Designing a nanobody against a Pseudanabaena HEAT repeat protein

The target is a HEAT repeat domain-containing protein from an unclassified Pseudanabaena, possibly a single domain of it.

Target sequence: MNYSETLLKLCILGLKGDDPVVQQSAISNLGQLANTPYADSALEIILEVANSKKVTVRVQVASALRNFEDPRVESALVKLRNDSDYRVVAATLEWLT

Starting nanobody, numbered sequentially along the chain: QVQLQESGGGLVQAGGSLRLSCAASGGTFSTKVMAWFRQAPGKAREFAAGISSNGGSTDYEDSVKGRFTISRDNAKNTMYLQMNSLKPEDTAVYYCAASPYIPGATFDEEELYLYWGKGTQVTVSS

In silico complex, binder last:
Amino acid sequence: MNYSETLLKLCILGLKGDDPVVQQSAISNLGQLANTPYADSALEIILEVANSKKVTVRVQVASALRNFEDPRVESALVKLRNDSDYRVVAATLEWLT
Amino acid sequence: QVQLQESGGGLVQAGGSLRLSCAASGGTFSTKVMAWFRQAPGKAREFAAGISSNGGSTDYEDSVKGRFTISRDNAKNTMYLQMNSLKPEDTAVYYCAASPYIPGATFDEEELYLYWGKGTQVTVSS
């Protein structure tokens, strides 16, 4: 089992829990898989948690998406830019620098 | 988020048949690897059957091969488990599970299944 596969498994375990700090860390680490054979798997998970009721998760999703070069990123960012919470919107704007 | 709901469990005599269904909502079903796991009383949960996202590849735990058939209908967002020739040892709670496709993973890797149903009871009487 290689490092990237182990990291993906740990991210999945972290997302199964209910601790927002662990969930944010899991999403950040999924972003680190963008240049690995697990990039498509990581991105799919990020996109599915993008609709979380937890603002902290949606903020971290906006940040992690910047690591990926994939057509699905653009459509996800459009939704997050229109988020009801200003912190989520602000996270998408950090993308512009 | 994907939500999974099992149905079709119940009481059946040995040698009988049941068909379980797993309905998915709230996410994308057609991209997911799907599986059935089962947990007999007093035992750990174990893999029973798995199916690839397009239905082209399946796998089964040895004790159910030839008796159980996993299938899916992506148009209906539903996975099925046809269980024939049921035995008392098939008595368990059956869980539907879903995972994104992960290169190199096998269907029986329980830790990779992010989404789970609440389970349906199957009881096979002698």

Every structure and every effect on binding described here is a computational prediction, with nothing measured.

1. Binder T31, in CDR1, hydrogen-bonds to target E44. What happens with T31V? Result: the replacement is predicted to be severely damaging, and no reliable bound pose emerges. Valine has nearly the shape of threonine but lacks its hydroxyl, which suggests that the hydrogen bond matters.

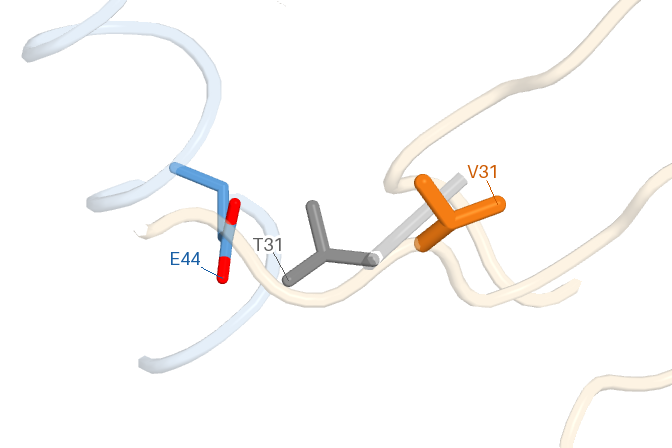
T31V beside target E44, with the old side chain gray, the new one orange and target residues blue. These views use one predicted model apiece and draw its polar contacts as dashes; the text follows the consensus of the predictions, so the two can differ.

2. Binder K32 in CDR1 forms salt bridges with target E44 and E48, while E111 in CDR3 has a backbone hydrogen bond to target K16. How do K32H and E111Q fare together? Result: the design ranks worse. H32 makes only a hydrogen bond to E48, and Q111 keeps the K16 bond while adding contact with target L13. Losing the salt bridges probably outweighs the extra packing, though the two replacements cannot be separated.

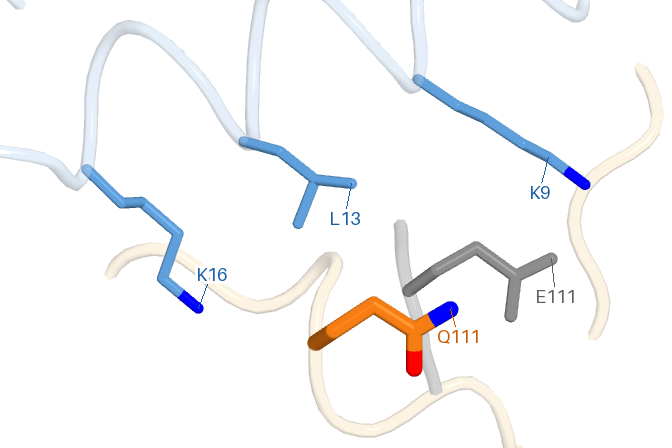
E111Q with target K9, L13 and K16.

3. In CDR3, binder L114 rests against target L15 and K16. What does L114H do there? Result: it ranks far worse, with no dependable placement on the target. A polar ring is probably a poor substitute for leucine against L15 and the hydrocarbon stem of K16.

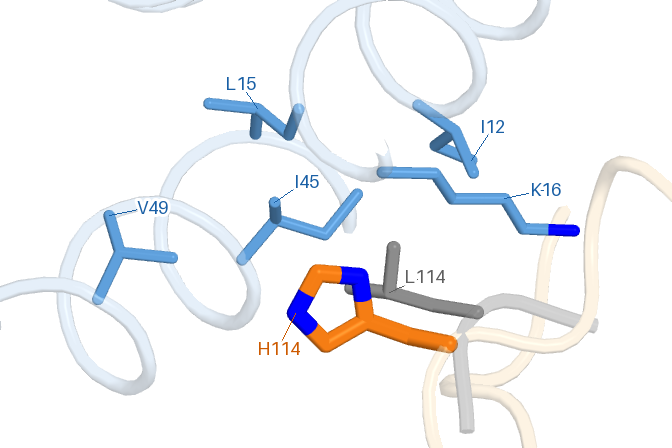
L114H among target I12, L15, K16, I45 and V49.

4. How does T31Y affect the binder position that hydrogen-bonds to target E44? Result: it is predicted to be damaging. Y31 only grazes E44. Tyrosine has a hydroxyl, but probably holds it too far from the backbone to reproduce threonine's bond.

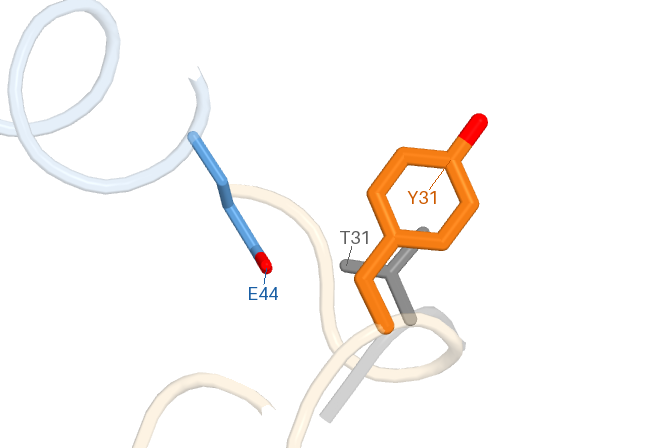
T31Y next to target E44.

5. Binder P103, in CDR3, lies against target Y38. What follows from P103M? Result: the design ranks far worse, and its pose is uncertain. Proline both restrains a loop and sits well on an aromatic ring, so flexible methionine may give up both benefits.

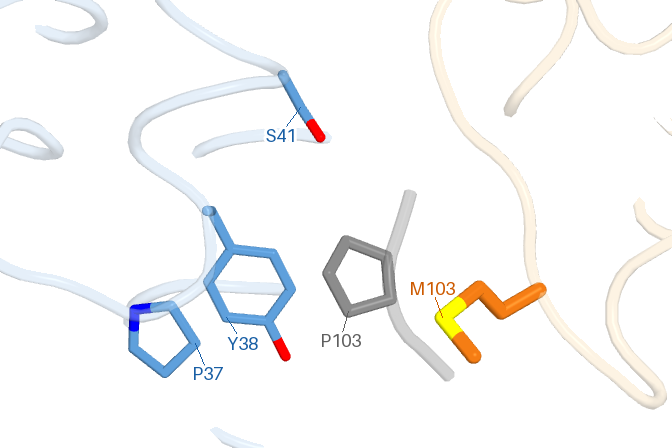
P103M, laid onto the earlier design's pose, with target P37, Y38 and S41.

6. In CDR3, binder S99 has no consistent target contact, while Y115 both touches and hydrogen-bonds to target E48. What comes of S99R with Y115F? Result: the pair is predicted to be advantageous, and this design becomes the incumbent. R99 likewise finds no lasting partner, and F115 stays against E48 without the hydrogen bond. Binder Q1 and K32 now pack against E48, and V2 gains a backbone hydrogen bond to it. These added contacts may explain the gain, but neither replacement can take the credit alone.

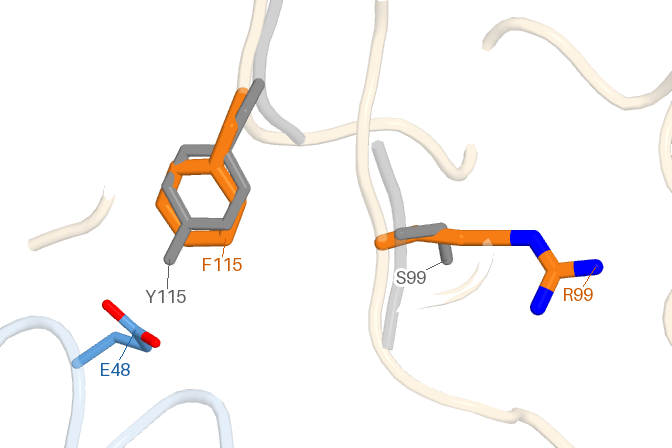
Y115F and S99R with target E48.

7. Binder Y101, in CDR3, has a backbone hydrogen bond to target S41. What is the effect of Y101R? Result: it ranks far worse than the incumbent. R101 keeps that bond and adds a salt bridge to target D40, but binder Q1 and V2 lose their contacts with E48, and binder I102 leaves target Y38. In this setting, arginine seems to gain its partner at the expense of the wider fit.

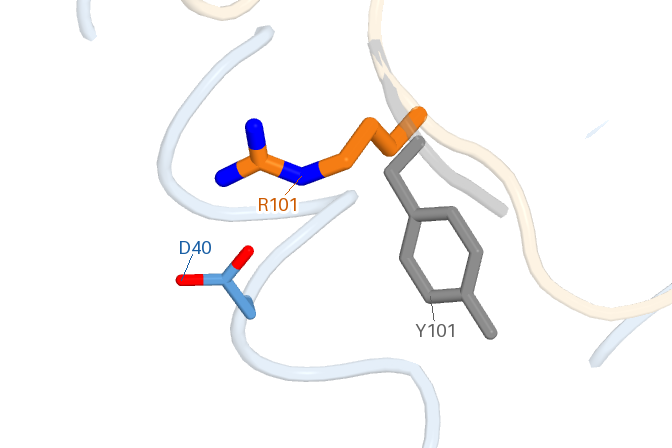
Y101R near target D40.

8. Binder K32 pairs with the charges of target E44 and E48 and also lies against E48. How does K32Y fare? Result: the prediction is that it is highly damaging, leaving no credible pose. Like histidine earlier, tyrosine cannot offer lysine's dependable positive charge, which these two glutamates appear to need.

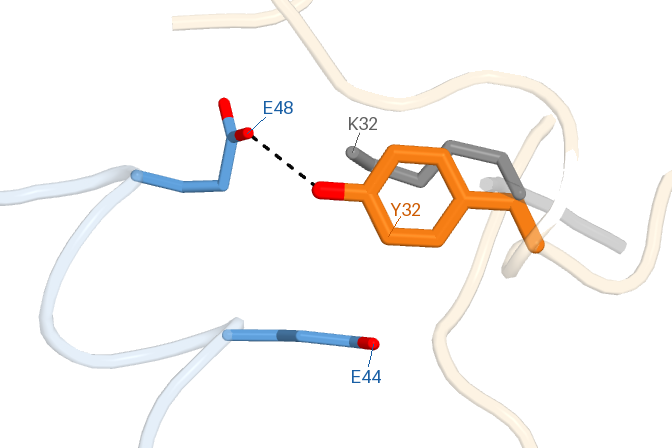
K32Y facing target E44 and E48.

9. Binder P100, in CDR3, sits against target E44 and I45, and its neighbor Y101 has the backbone bond to target S41. What do P100L and Y101F do together? Result: the design ranks far worse and cannot be placed with confidence. Leucine may be too long for this spot, or the tyrosine hydroxyl may have an unseen role, but the cause remains unresolved.

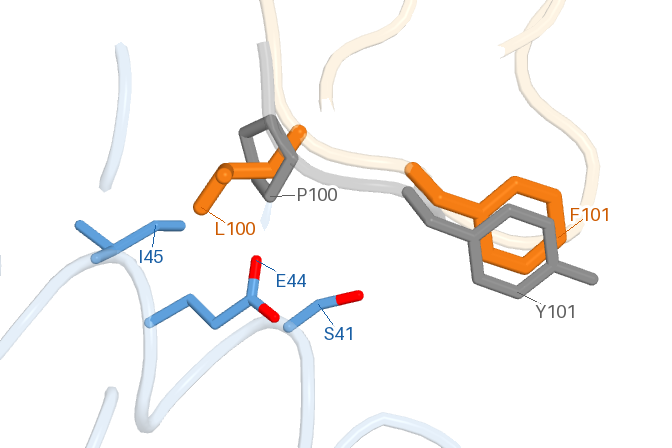
P100L and Y101F with target S41, E44 and I45.

10. Binder L112, in CDR3, leans on target K9. What does L112F bring? Result: it ranks worse. F112 reaches target I12 and L13 as well as K9, and binder I102 and E111 gain packing nearby. However, binder P100 loses target E44 and I102 loses target Y38. The larger ring may shift the loop, trading established contacts for less useful ones.

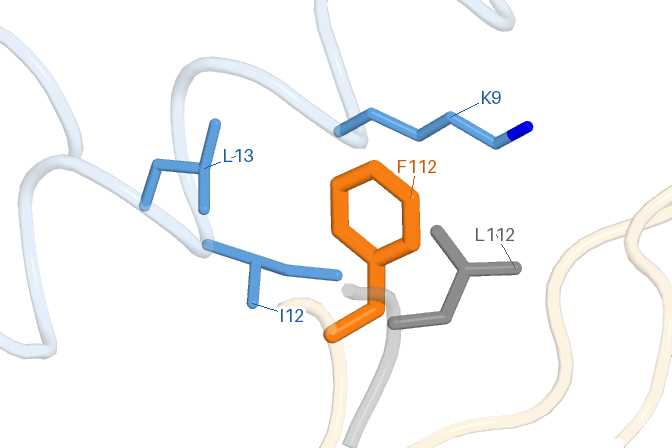
L112F against target K9, I12 and L13.

11. What about L112D, at the same binder position against target K9? Result: it is predicted to be advantageous and gives the new incumbent, which retains S99R and Y115F. D112 still packs against K9 and now forms a salt bridge with it, while binder E109 loses its own bridge to that lysine. The backbone bond to target K16 passes from binder E111 to E110. A short acidic side chain appears to suit K9 better than a hydrophobic one.

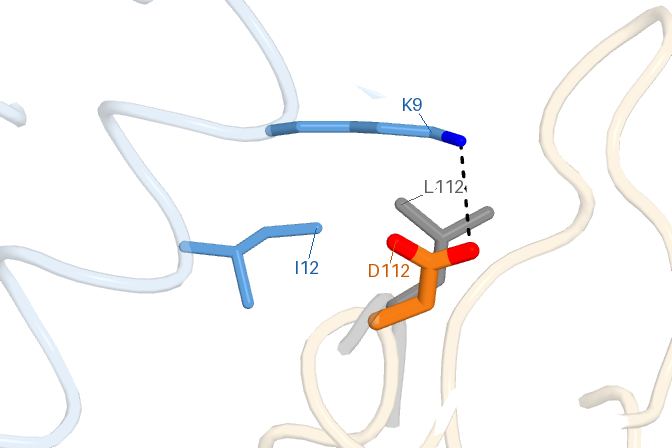
L112D with target K9 and I12.

12. Binder P100 contacts target E44 and I45. How does P100V compare? Result: the design ranks better and takes over as the incumbent. V100 keeps both contacts and adds target S41. Compact, branched valine probably fills this spot on the helix more fully than proline, without the reach of leucine.

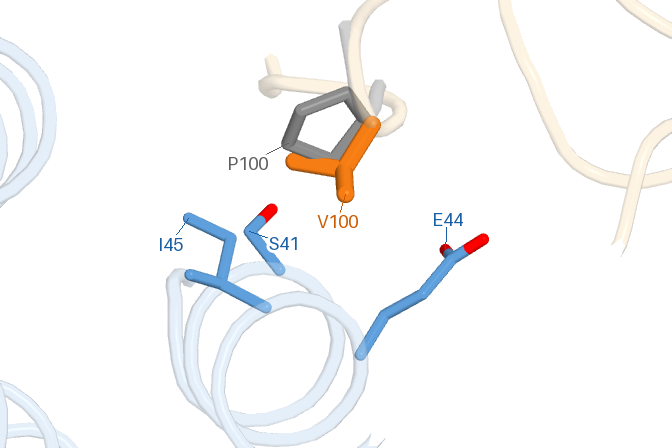
V100 replacing proline against target S41, E44 and I45.

13. With D112 and V100 now in the binder, what does Y101R do at the position bonded to target S41? Result: it is predicted to be tolerated, ranking about level, and the incumbent stays. R101 keeps the backbone bond and forms salt bridges with target D40 and E44, this time with no losses elsewhere. The contrast with design 7 suggests that its effect depends on the surrounding loop, though even here the new bridges bring no gain.

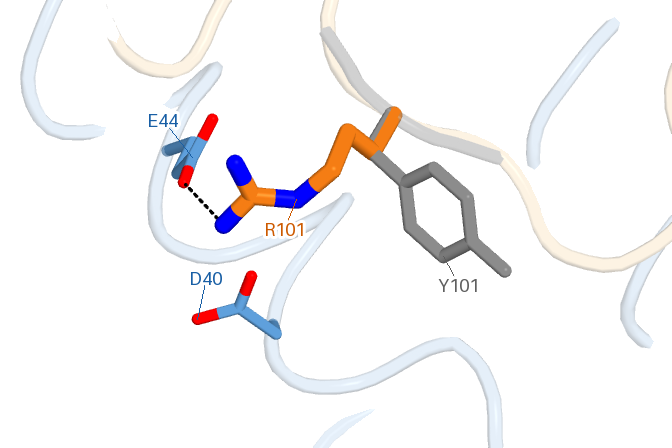
Y101R with target D40 and E44.

14. Binder E110, in CDR3, has a backbone hydrogen bond to target K16. What changes with E110I? Result: the ranking is essentially unchanged, and the replacement is not carried forward. I110 makes the same bond, so the side chain here probably matters little.

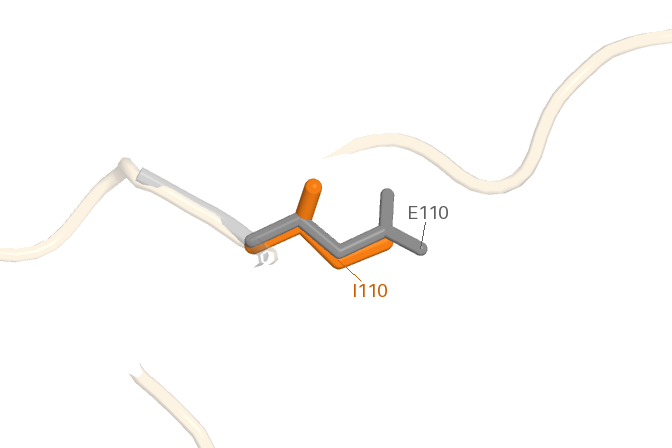
E110I, with no target residue close enough to be drawn.

15. Binder T31 hydrogen-bonds to target E44, and binder L114 contacts target L15 and K16. How do T31S and L114R perform together? Result: they are predicted to be strongly damaging. S31 preserves the bond, whereas R114 leaves L15 and K16 to touch target I12 and form a salt bridge with E48. Binder Q1 loses its contacts with target E48 and N51. Given the histidine result, losing L114 is the likelier cause, although a cost from serine cannot be excluded.

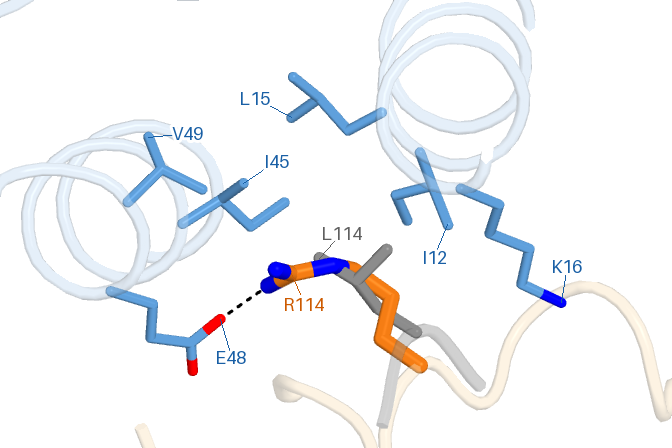
L114R among target I12, L15, K16, I45, E48 and V49.

16. Binder V100 packs against target S41, E44 and I45, and Y113 in CDR3 has a backbone hydrogen bond to target K16. What happens with V100Q and Y113W? Result: the design ranks far worse. W113 keeps its bond, but Q100 no longer touches S41. In CDR1, T31 loses its bond to target E44, K32 its packing there, and T28 its backbone bond to target E48. The longer glutamine may push CDR1 away, though tryptophan could also contribute.

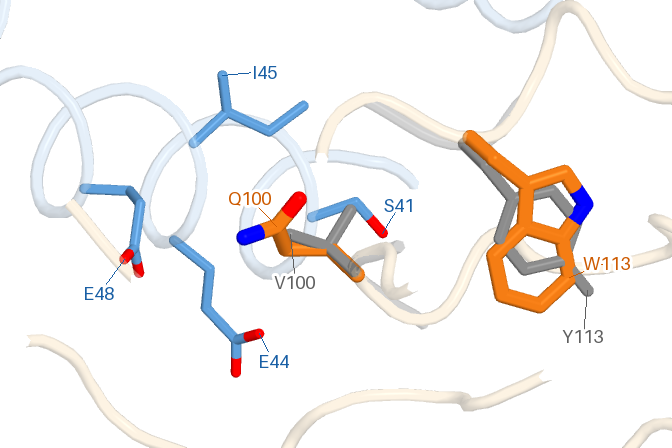
V100Q and Y113W with target S41, E44, I45 and E48.

The best overall is design 12, carrying S99R, P100V, L112D and Y115F. It ranks far better than the starting nanobody, and its interface is predicted with confidence.

Final sequence: QVQLQESGGGLVQAGGSLRLSCAASGGTFSTKVMAWFRQAPGKAREFAAGISSNGGSTDYEDSVKGRFTISRDNAKNTMYLQMNSLKPEDTAVYYCAARVYIPGATFDEEEDYLFWGKGTQVTVSS

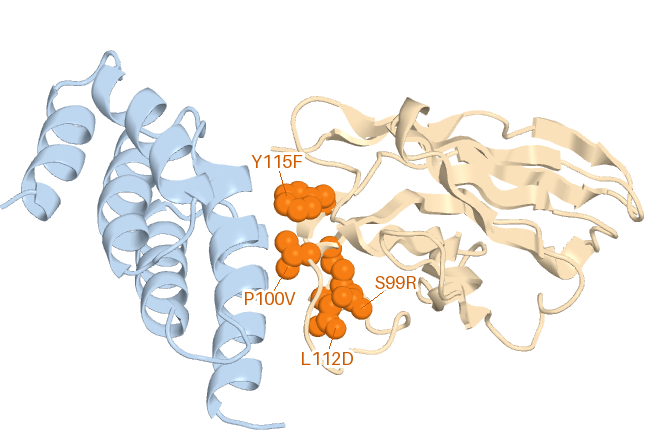
The final complex, with the target pale blue, the binder pale orange and the side chains that differ from the start as orange spheres.

What does this target want from a binder? At target E44 and E48, the predictions favor a short hydroxyl side chain at binder position 31 and lysine at 32, with Q1, V2, T28 and F115 also gathered around E48. In CDR3 they favor compact valine at 100 against target S41, E44 and I45, proline at 103 against target Y38, aspartate at 112 beside target K9, and leucine at 114 against target L15 and K16. Binder I102 adds packing on target L8 and Y38, while positions 101, 110 and 113 contribute backbone hydrogen bonds.

The predictions argue against removing the hydroxyl at 31 or the charge at 32, placing aromatic bulk at 31 or 112, and putting polar side chains at 114. Longer side chains at 100 are also suspect, although they appear only alongside other replacements. An added salt bridge or packing contact is not expected to help if it costs contacts elsewhere.